# Mutating a minibinder against a bacterial peptidyl-prolyl cis-trans isomerase

Target sequence: MRLLTAVVVLLGAYTSNVGAGFLEIEDLQVGEGIEVANGDQVTVHYTGWLIDGTKFDSSLDRGKPFTFELGARQVIQGWDRGVRGMQVGGIRKLTIPPELAYGDRAVGGGLIPANSTLVFEVKLLEITR

Starting binder sequence: DDEEEEEENRREYKEKAEYHREKILRAVRRGETFEEIFEQFFPLARDPDIAREVFKEFFEELKRE

Modelled complex:
Amino acid sequence: MRLLTAVVVLLGAYTSNVGAGFLEIEDLQVGEGIEVANGDQVTVHYTGWLIDGTKFDSSLDRGKPFTFELGARQVIQGWDRGVRGMQVGGIRKLTIPPELAYGDRAVGGGLIPANSTLVFEVKLLEITR
Amino acid sequence: DDEEEEEENRREYKEKAEYHREKILRAVRRGETFEEIFEQFFPLARDPDIAREVFKEFFEELKRE
Repeated sequence: MRLLTAVVVLLGAYTSNVGAGFLEIEDLQVGEGIEVANGDQVTVHYTGWLIDGTKFDSSLDRGKPFTFELGARQVIQGWDRGVRGMQVGGIRKLTIPPELAYGDRAVGGGLIPANSTLVFEVKLLEITR
Repeated sequence: DDEEEEEENRREYKEKAEYHREKILRAVRRGETFEEIFEQFFPLARDPDIAREVFKEFFEELKRE
């Protein structure tokens, strides 16, 4: 029993198999309680950077957390995939390839150049069902 | 197809704005600008141009109330 569980954890639970090189998910801190699922309203604080370390956005800088419905296309696809399964108090680092972000479009007046890989730290504050 | 995806995004952004209606209204009454409120509620939108368009219509309706 423990050996099978260890093998599953080693092979799958903490490595993203959603196309290696497309979405990278790292739990910096694991939360507690229920896991967020599609259809949940989630409230987070986050910071986003370009791969070169340039910060392009942060809810912390606005002093207001961000609420969205998970799996509802309200955010880029890398978020809908990468936030799923978080628990309150958890912190995830998401490395999101352009195909799961903005692709070949430049956005934010060029603040995010075309074909950018985006890095986020996301802290889950609240789940509302 | 692209037109179906655009319509789906537009519908979702309208639903999101309505879900946060009271918070958005309070922000308007506090004197927050369109851009400040848009950045709070629609960051990371898949289609930022459509999200801005939807929110502009919503924002103008709120100001008439």

The target is a bacterial peptidyl-prolyl cis-trans isomerase. The site on it combines a hydrophobic pocket, lined by Tyr46, Phe56, Val75, Ile76, Trp79, Tyr102 and Phe120, with more polar surroundings: basic Arg62 and Lys64, a strand carrying Thr67, Phe68 and Glu69, and a loop carrying Ala72, Arg73 and Gln74.

The binder is a helical protein of 65 residues. Its first helix lies along that strand and loop, its second passes the two basic residues, and its own loop from Pro43 to Arg46 meets the pocket. All structures and effects described here come from computation, not from experiment.

Each mutant is made from the template, the best design so far, and compared with it. Mutated residues always belong to the binder, and the partners they contact belong to the target.

## Y19F and E39R

In the starting binder, Tyr19 of helix 1 rests against target Gln41, and Glu39 of helix 2 grazes target Arg62. The pair is predicted to improve binding and becomes the template.

Phe19 keeps the Gln41 contact without a hydroxyl. Arg39 forms a salt bridge with target Asp57, although it also sits near the positive Arg62. The new bridge is a plausible source of the gain, but the two effects are not separated here.

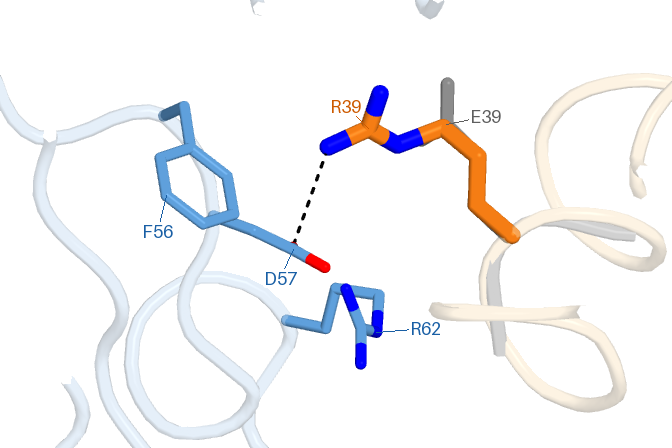
E39R beside target Phe56, Asp57 and Arg62, with the old side chain in gray, the new one in orange and target residues in blue. Throughout, dashed lines are the polar contacts of just the one model drawn; only those that persist from model to model count as bonds in the text.

## E8S and E12Y

Both positions are on helix 1, where Glu8 lies against target Arg73 in a salt bridge and Glu12 just reaches Ala72. The calculation strongly disfavors this mutant.

Ser8 has no stable partner. Tyr12 leans on Arg73, but binder Glu5 and Asn9 lose their polar bonds to that arginine, and binder His20 loses its packing with Thr67. An aromatic contact is probably a poor exchange for the polar network around Arg73.

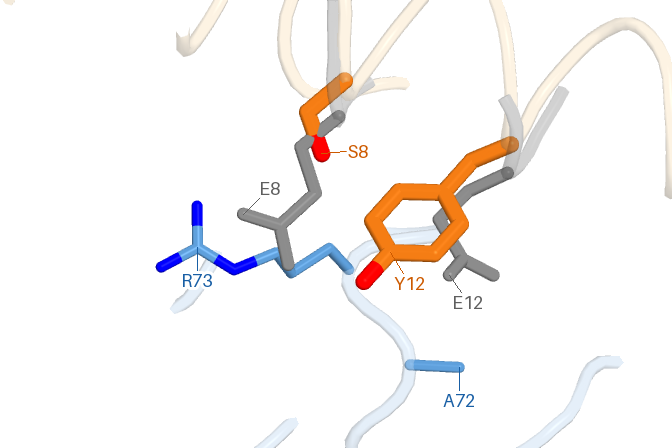
E12Y and E8S with target Ala72 and Arg73.

## R30A and A45L

Arg30 of helix 1 sits near the like charge of target Lys64, while Ala45 in the loop hydrogen-bonds through its backbone to Tyr102. By the model, the mutant is far less likely to bind.

It cannot be placed reliably on the target, so there are no new contacts to interpret. Leucine may be too bulky at the pocket's edge, though a cost from losing Arg30 cannot be excluded.

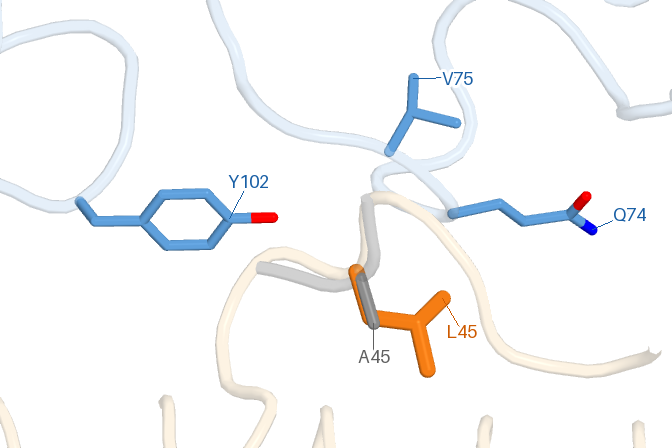
A45L with target Gln74, Val75 and Tyr102.

## Q40I and A45L

Gln40 of helix 2 touches target Lys64 and hydrogen-bonds to the backbone of Pro65. It becomes isoleucine, and Ala45, the partner of Tyr102, again becomes leucine. The predicted effect is strongly negative.

Once more the model finds no trustworthy arrangement of the complex. Suspicion falls on the shared A45L, although isoleucine also lacks the amide that bonds to Pro65.

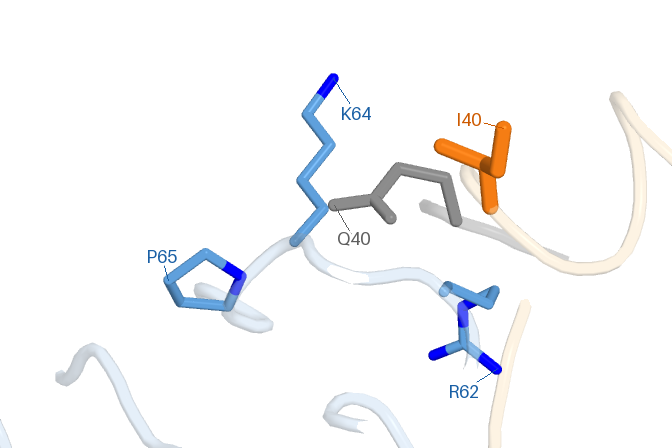
Q40I with target Arg62, Lys64 and Pro65.

## E12Q and L44T

Glu12 lightly touches target Ala72. Leu44 sits in the pocket against Val75, Trp79 and Phe120, with its backbone bonded to Ile76 and Tyr102. These mutations are expected to reduce affinity sharply.

Gln12 settles against Ala72. Thr44 retains Ile76, Trp79 and Phe120 but loses Val75 and the bond to Tyr102. The likelier cause is that a short, polar, branched side chain fills this hydrophobic pocket poorly.

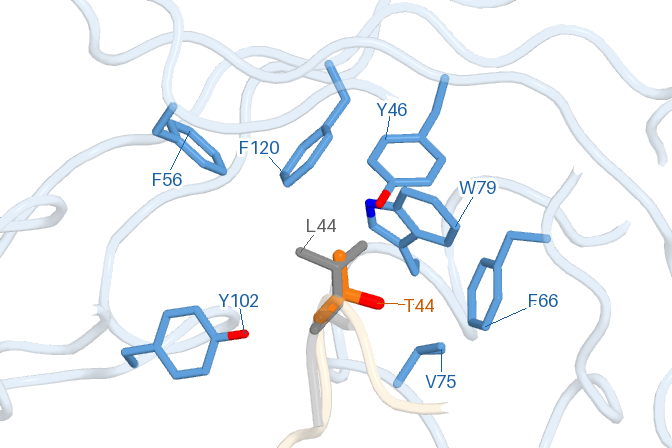
L44T among target Tyr46, Phe56, Phe66, Val75, Trp79, Tyr102 and Phe120.

## N9F and Q40D

Asn9 of helix 1 hydrogen-bonds to target Arg73, and Gln40 contacts Lys64 and the Pro65 backbone. The combination is predicted to impair binding.

Phe9 lies against Arg73 without the hydrogen bond, and Asp40 trades the glutamine's contacts for a salt bridge with Arg62. Contacts also shift elsewhere: binder Arg46 loses those with target Arg105 and part of its hold on Val75, while binder Asp49 gains a bridge to Arg105. These mixed changes do not single out a cause.

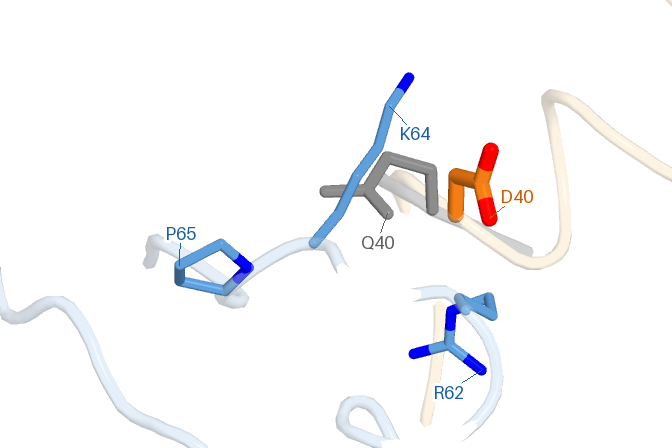
Q40D with target Arg62, Lys64 and Pro65.

## K16H

Lys16, midway along helix 1, rests on target Gln74. Histidine here is favored by the calculation, and K16H joins Y19F and E39R in the template.

His16 keeps that contact, adds a hydrogen bond to Gln74 and reaches Phe68. Binder Glu5, Glu12 and Tyr13 also gain packing against the target loop, although binder Leu44 and Arg46 lose theirs with Val75. The compact ring seems to seat the helix better than the long, flexible lysine.

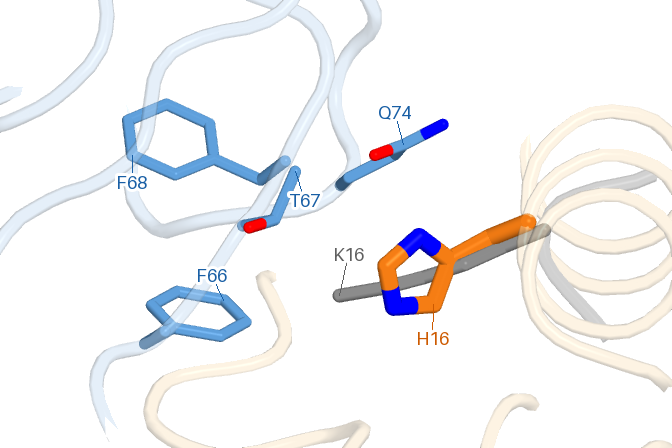
K16H with target Phe66, Thr67, Phe68 and Gln74.

## A45Q and R46H

The Ala45 backbone bonds to target Tyr102. Arg46 lies against Ile76, Gln77 and the like-charged Arg73, bonds to the Val75 backbone and forms a salt bridge with Asp80. The mutant is predicted to impair binding severely.

Gln45 keeps the Tyr102 bond and adds one to the Gln74 backbone, but His46 touches only Arg73, and binder Glu5 loses its hold on that residue. A larger residue at 45, the lost arginine contacts or both could be responsible.

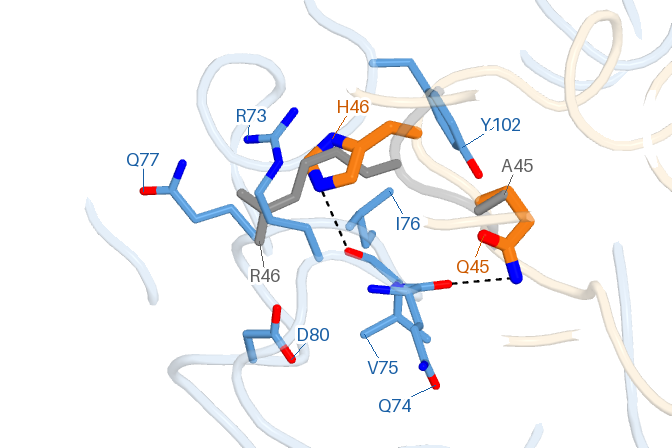
R46H and A45Q with target Arg73 to Gln77, Asp80 and Tyr102.

## R39E and A45Y

In this template Arg39 lies against target Arg62 despite their like charges, and Ala45 still bonds to Tyr102. The model makes this mutant much less likely to bind.

Its placement on the target is too uncertain to read. Since the starting binder docks with glutamate at 39, crowding by the large Tyr45 is the more plausible explanation.

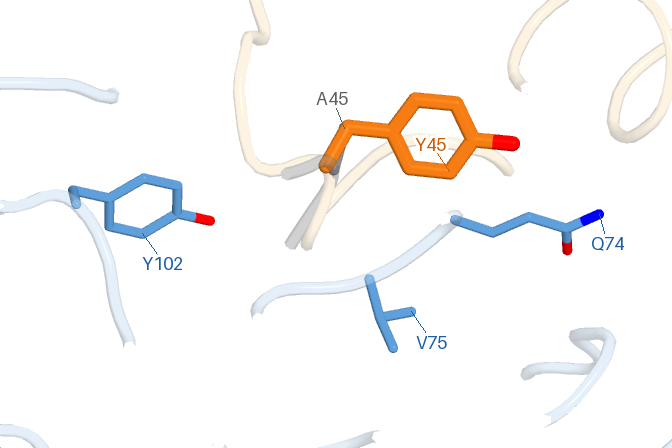
A45Y with target Gln74, Val75 and Tyr102.

## H20Q and R46T

His20 of helix 1 packs against target Thr67 and bonds to its backbone, while Arg46 has its several contacts between Arg73 and Asp80. The predicted effect is negative.

Gln20 preserves the hydrogen bond but not the packing. Thr46 bonds to the backbones of Arg73 and Val75, and through its own backbone to Arg105, but gives up the arginine's packing and salt bridge. Looser packing at either position may account for the decline.

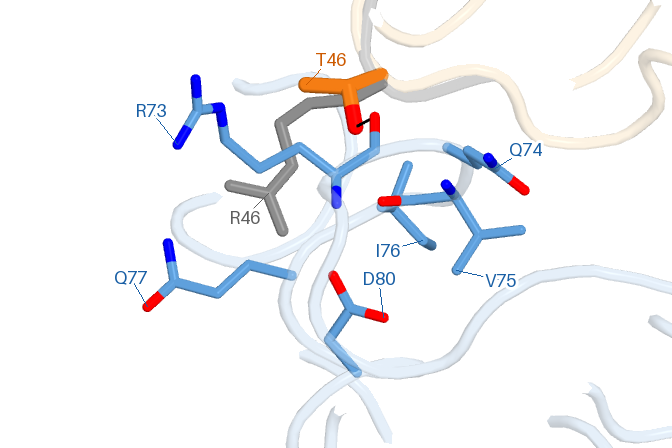
R46T with target Arg73 to Gln77 and Asp80.

## Q40D

Gln40 now hydrogen-bonds to target Arg62 as well as the Pro65 backbone, and touches Lys64. Aspartate alone leaves predicted binding about the same, and the template stays.

Asp40 forms salt bridges with Arg62 and Lys64. Exposed charges are costly to pull away from water, so these bridges may only repay the lost glutamine contacts.

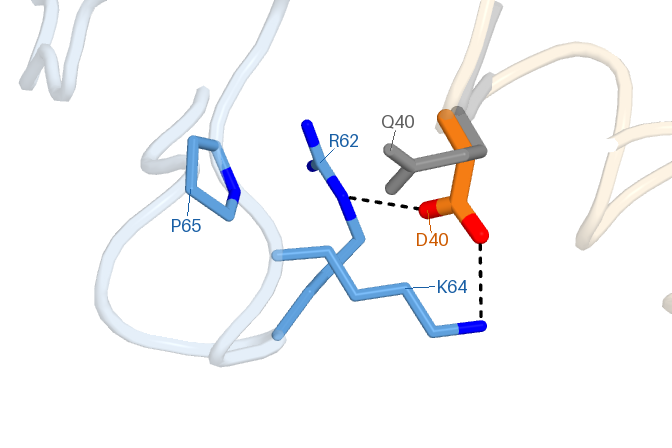
Q40D beside target Arg62, Lys64 and Pro65.

## N9K and F41V

Asn9 bonds to target Arg73, whereas Phe41 of helix 2 only brushes Phe66. The calculation disfavors the pair by a wide margin.

Lys9 hardly reaches Arg73, Val41 remains marginal to the interface, and binder Glu5, Glu8 and Glu12 lose packing. Lysine may be repelled by the arginine, or the smaller valine may weaken the binder's own core.

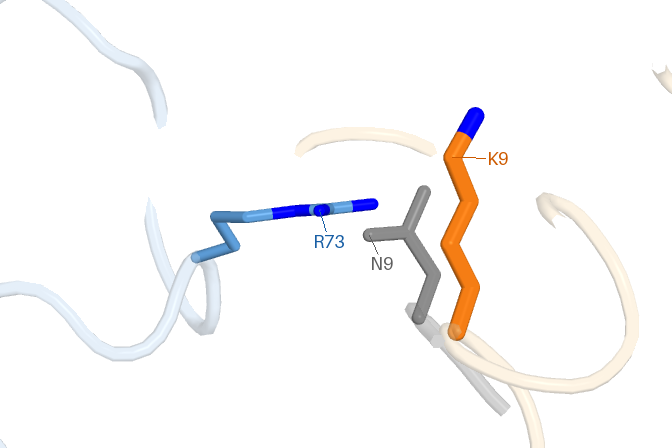
N9K with target Arg73.

## Y13H and F19Y

On helix 1, Tyr13 rests on target Gln74 and Phe19 on Gln41. The predicted effect is neutral, so neither mutation is kept.

His13 and Tyr19 keep the same partners, suggesting that either ring serves at each position. Tolerance of the return to Tyr19 also hints that E39R mattered more in the first mutant.

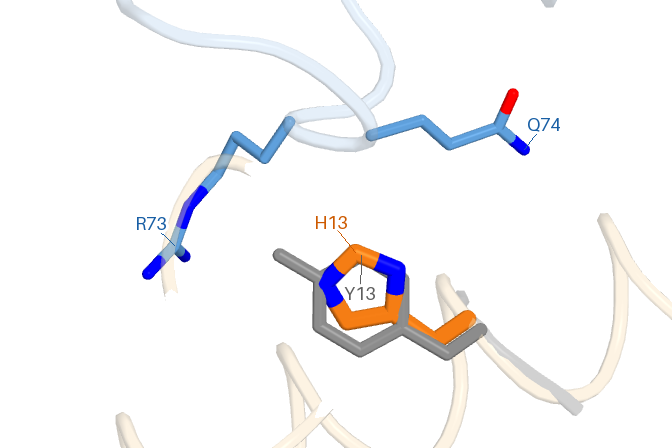
Y13H with target Arg73 and Gln74.

## H16Q and R46F

His16 engages target Phe68 and Gln74, and Arg46 contacts Arg73, Val75, Ile76, Gln77 and Asp80. By the model, this mutant is about as likely to bind as the template, which is retained.

Gln16 only touches Gln74, and Phe46 only Arg73. The contacts do not explain why so many losses cost so little. The phenyl ring may compensate by lying against the arginine, and the Asp80 bridge appears dispensable in this setting.

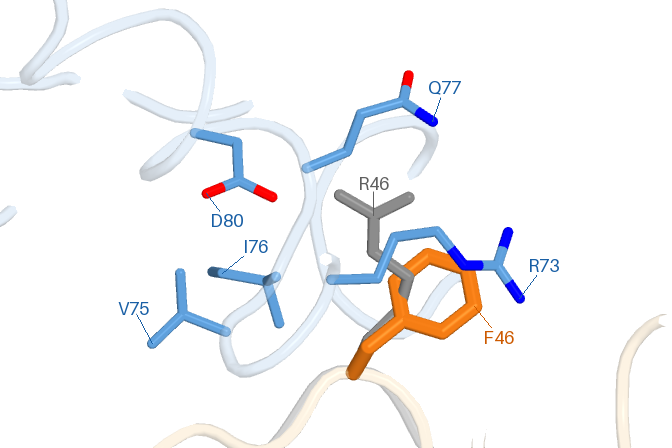
R46F with target Arg73, Val75, Ile76, Gln77 and Asp80.

## E12Q and E15K

Glu12 and Glu15 of helix 1 both lie near the negative target Glu69, and Glu12 also touches Ala72. The mutations are expected to enhance affinity, and both enter the template.

Gln12 keeps Ala72 and bonds through its backbone to Gln74, while Lys15 forms a salt bridge with Glu69. Together they probably turn local repulsion into attraction. The result also points to L44T as the liability in its earlier pairing with E12Q.

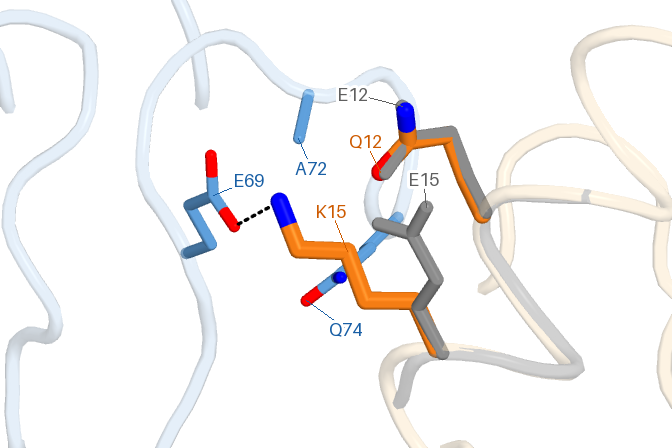
E12Q and E15K with target Glu69, Ala72 and Gln74.

## Q40D and L44M

Gln40 contacts target Arg62, Lys64 and Pro65, and the Leu44 side chain now sits against target Tyr46, Trp79 and Phe120. The calculation shows no clear preference, and the template is unchanged.

Asp40 again bridges both basic residues. Met44 keeps the backbone bonds and exchanges Tyr46 for packing with Phe56, Ile76 and Tyr102. Flexible, hydrophobic methionine apparently fills the pocket about as well as leucine.

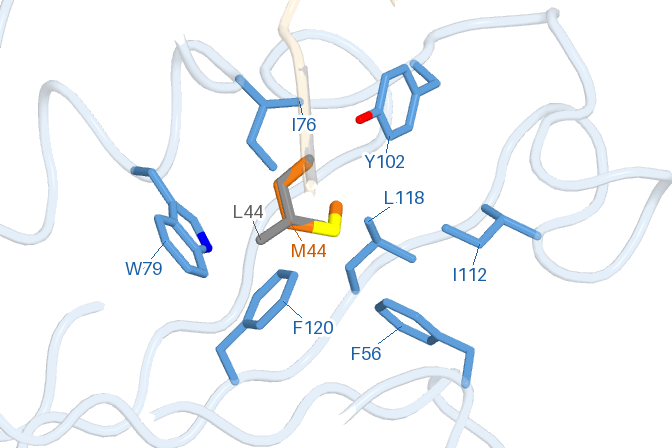
L44M among target Phe56, Ile76, Trp79, Tyr102 and Phe120.

## N9Y and L44M

Asn9 hydrogen-bonds to target Arg73, and Leu44 occupies the aromatic pocket. Affinity is expected to stay much the same, and the pair is not carried forward.

Met44 again reaches Phe56, Trp79, Tyr102 and Phe120. Tyr9 lies against Arg73, which may offset the loss of the asparagine's bond and of the salt bridge from binder Glu5.

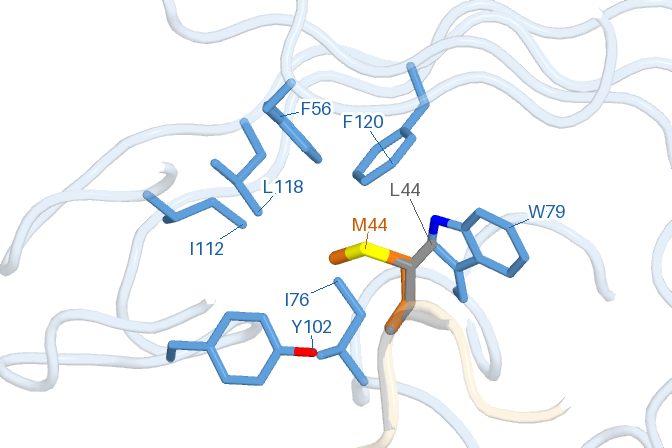
L44M with target residues including Phe56, Trp79, Tyr102 and Phe120.

## H20Y

His20 rests on target Thr67 and hydrogen-bonds to its backbone. Tyrosine here is predicted to impair binding.

Tyr20 still touches Thr67 but loses the bond, and binder His16, Gln40 and Pro43 lose contacts with target Phe68, Arg62 and Tyr46, respectively. The longer ring probably cannot place a donor at the strand's edge and shifts the binder.

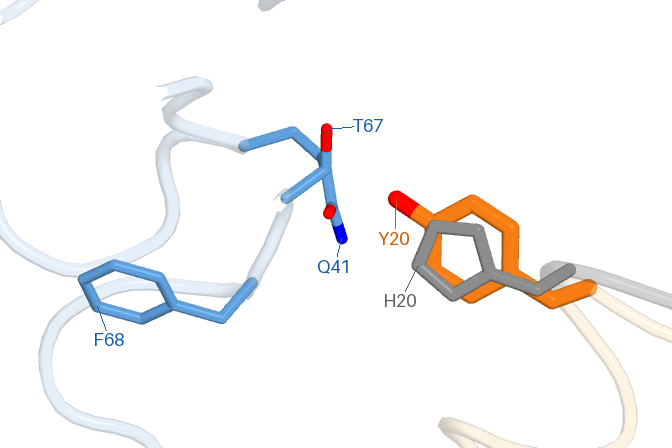
H20Y with target Gln41, Thr67 and Phe68.

## N9Y and E18A

Asn9 bonds to target Arg73, while Glu18, also on helix 1, has no lasting contact with the target. Predicted binding is essentially unchanged, and the template stands.

Ala18 likewise has no partner. Tyr9 again leans on Arg73, perhaps making up for contacts lost by binder Glu5 and Arg46.

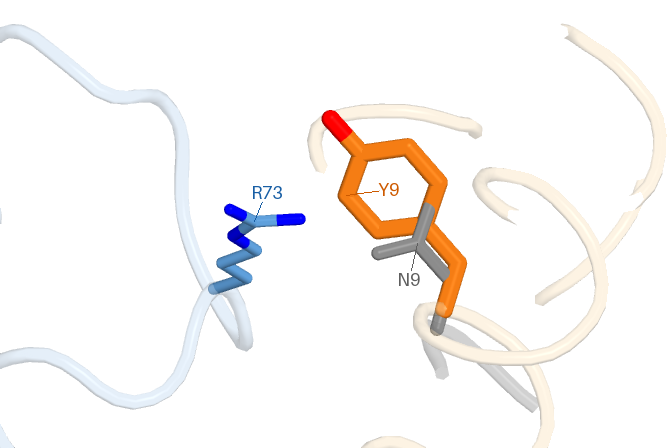
N9Y with target Arg73.

## The design with E12Q, E15K, K16H, Y19F and E39R

Best binder sequence: DDEEEEEENRRQYKKHAEFHREKILRAVRRGETFEEIFRQFFPLARDPDIAREVFKEFFEELKRE

The calculation strongly favors this design over the start, and its interface is predicted with confidence. Four mutations lie on helix 1 and one on helix 2, while the pocket loop is unchanged. Binder Arg39 now rests on target Arg62 without its initial bridge to Asp57, so its final contribution is uncertain.

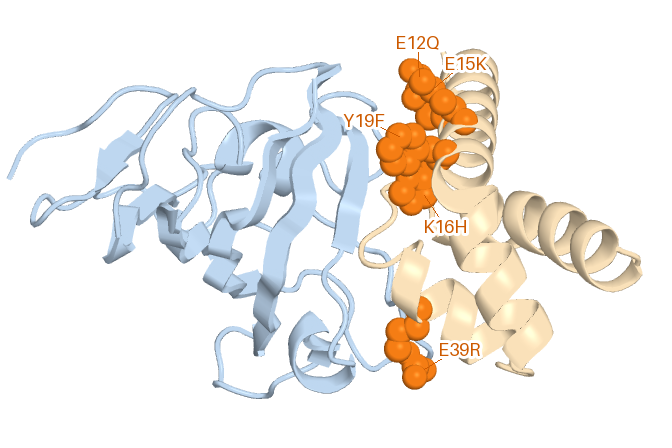
The final complex, with the target in pale blue, the binder in pale orange and side chains that differ from the start as orange spheres.

## What this target wants from a binder

At the pocket, the predictions favor a binder loop with leucine or methionine at 44, Pro43 packed alongside, and backbone bonds to target Ile76 and Tyr102. They argue against threonine at 44 and for keeping alanine at 45: every mutant with a larger residue there fares far worse, though each carries a second mutation. Binder Arg46 makes broad contacts, yet phenylalanine is tolerated in one pairing, whereas mutants with histidine or threonine are disfavored.

Along helix 1, single mutations support histidine over lysine at 16, facing target Phe68 and Gln74, and histidine over tyrosine at 20, bonding to the Thr67 backbone. Near target Glu69, the model prefers a neutral amide at 12 with a positive residue at 15 to a pair of acids. Around target Arg73, it favors keeping the binder's acids at 5 and 8, with asparagine or tyrosine at 9; mutants containing lysine or phenylalanine at 9 do worse.

On helix 2, glutamine and aspartate at 40 suit target Arg62 and Lys64 about equally. Keeping binder Arg39 and Phe41 is the safer reading of the predictions, although neither is tested alone.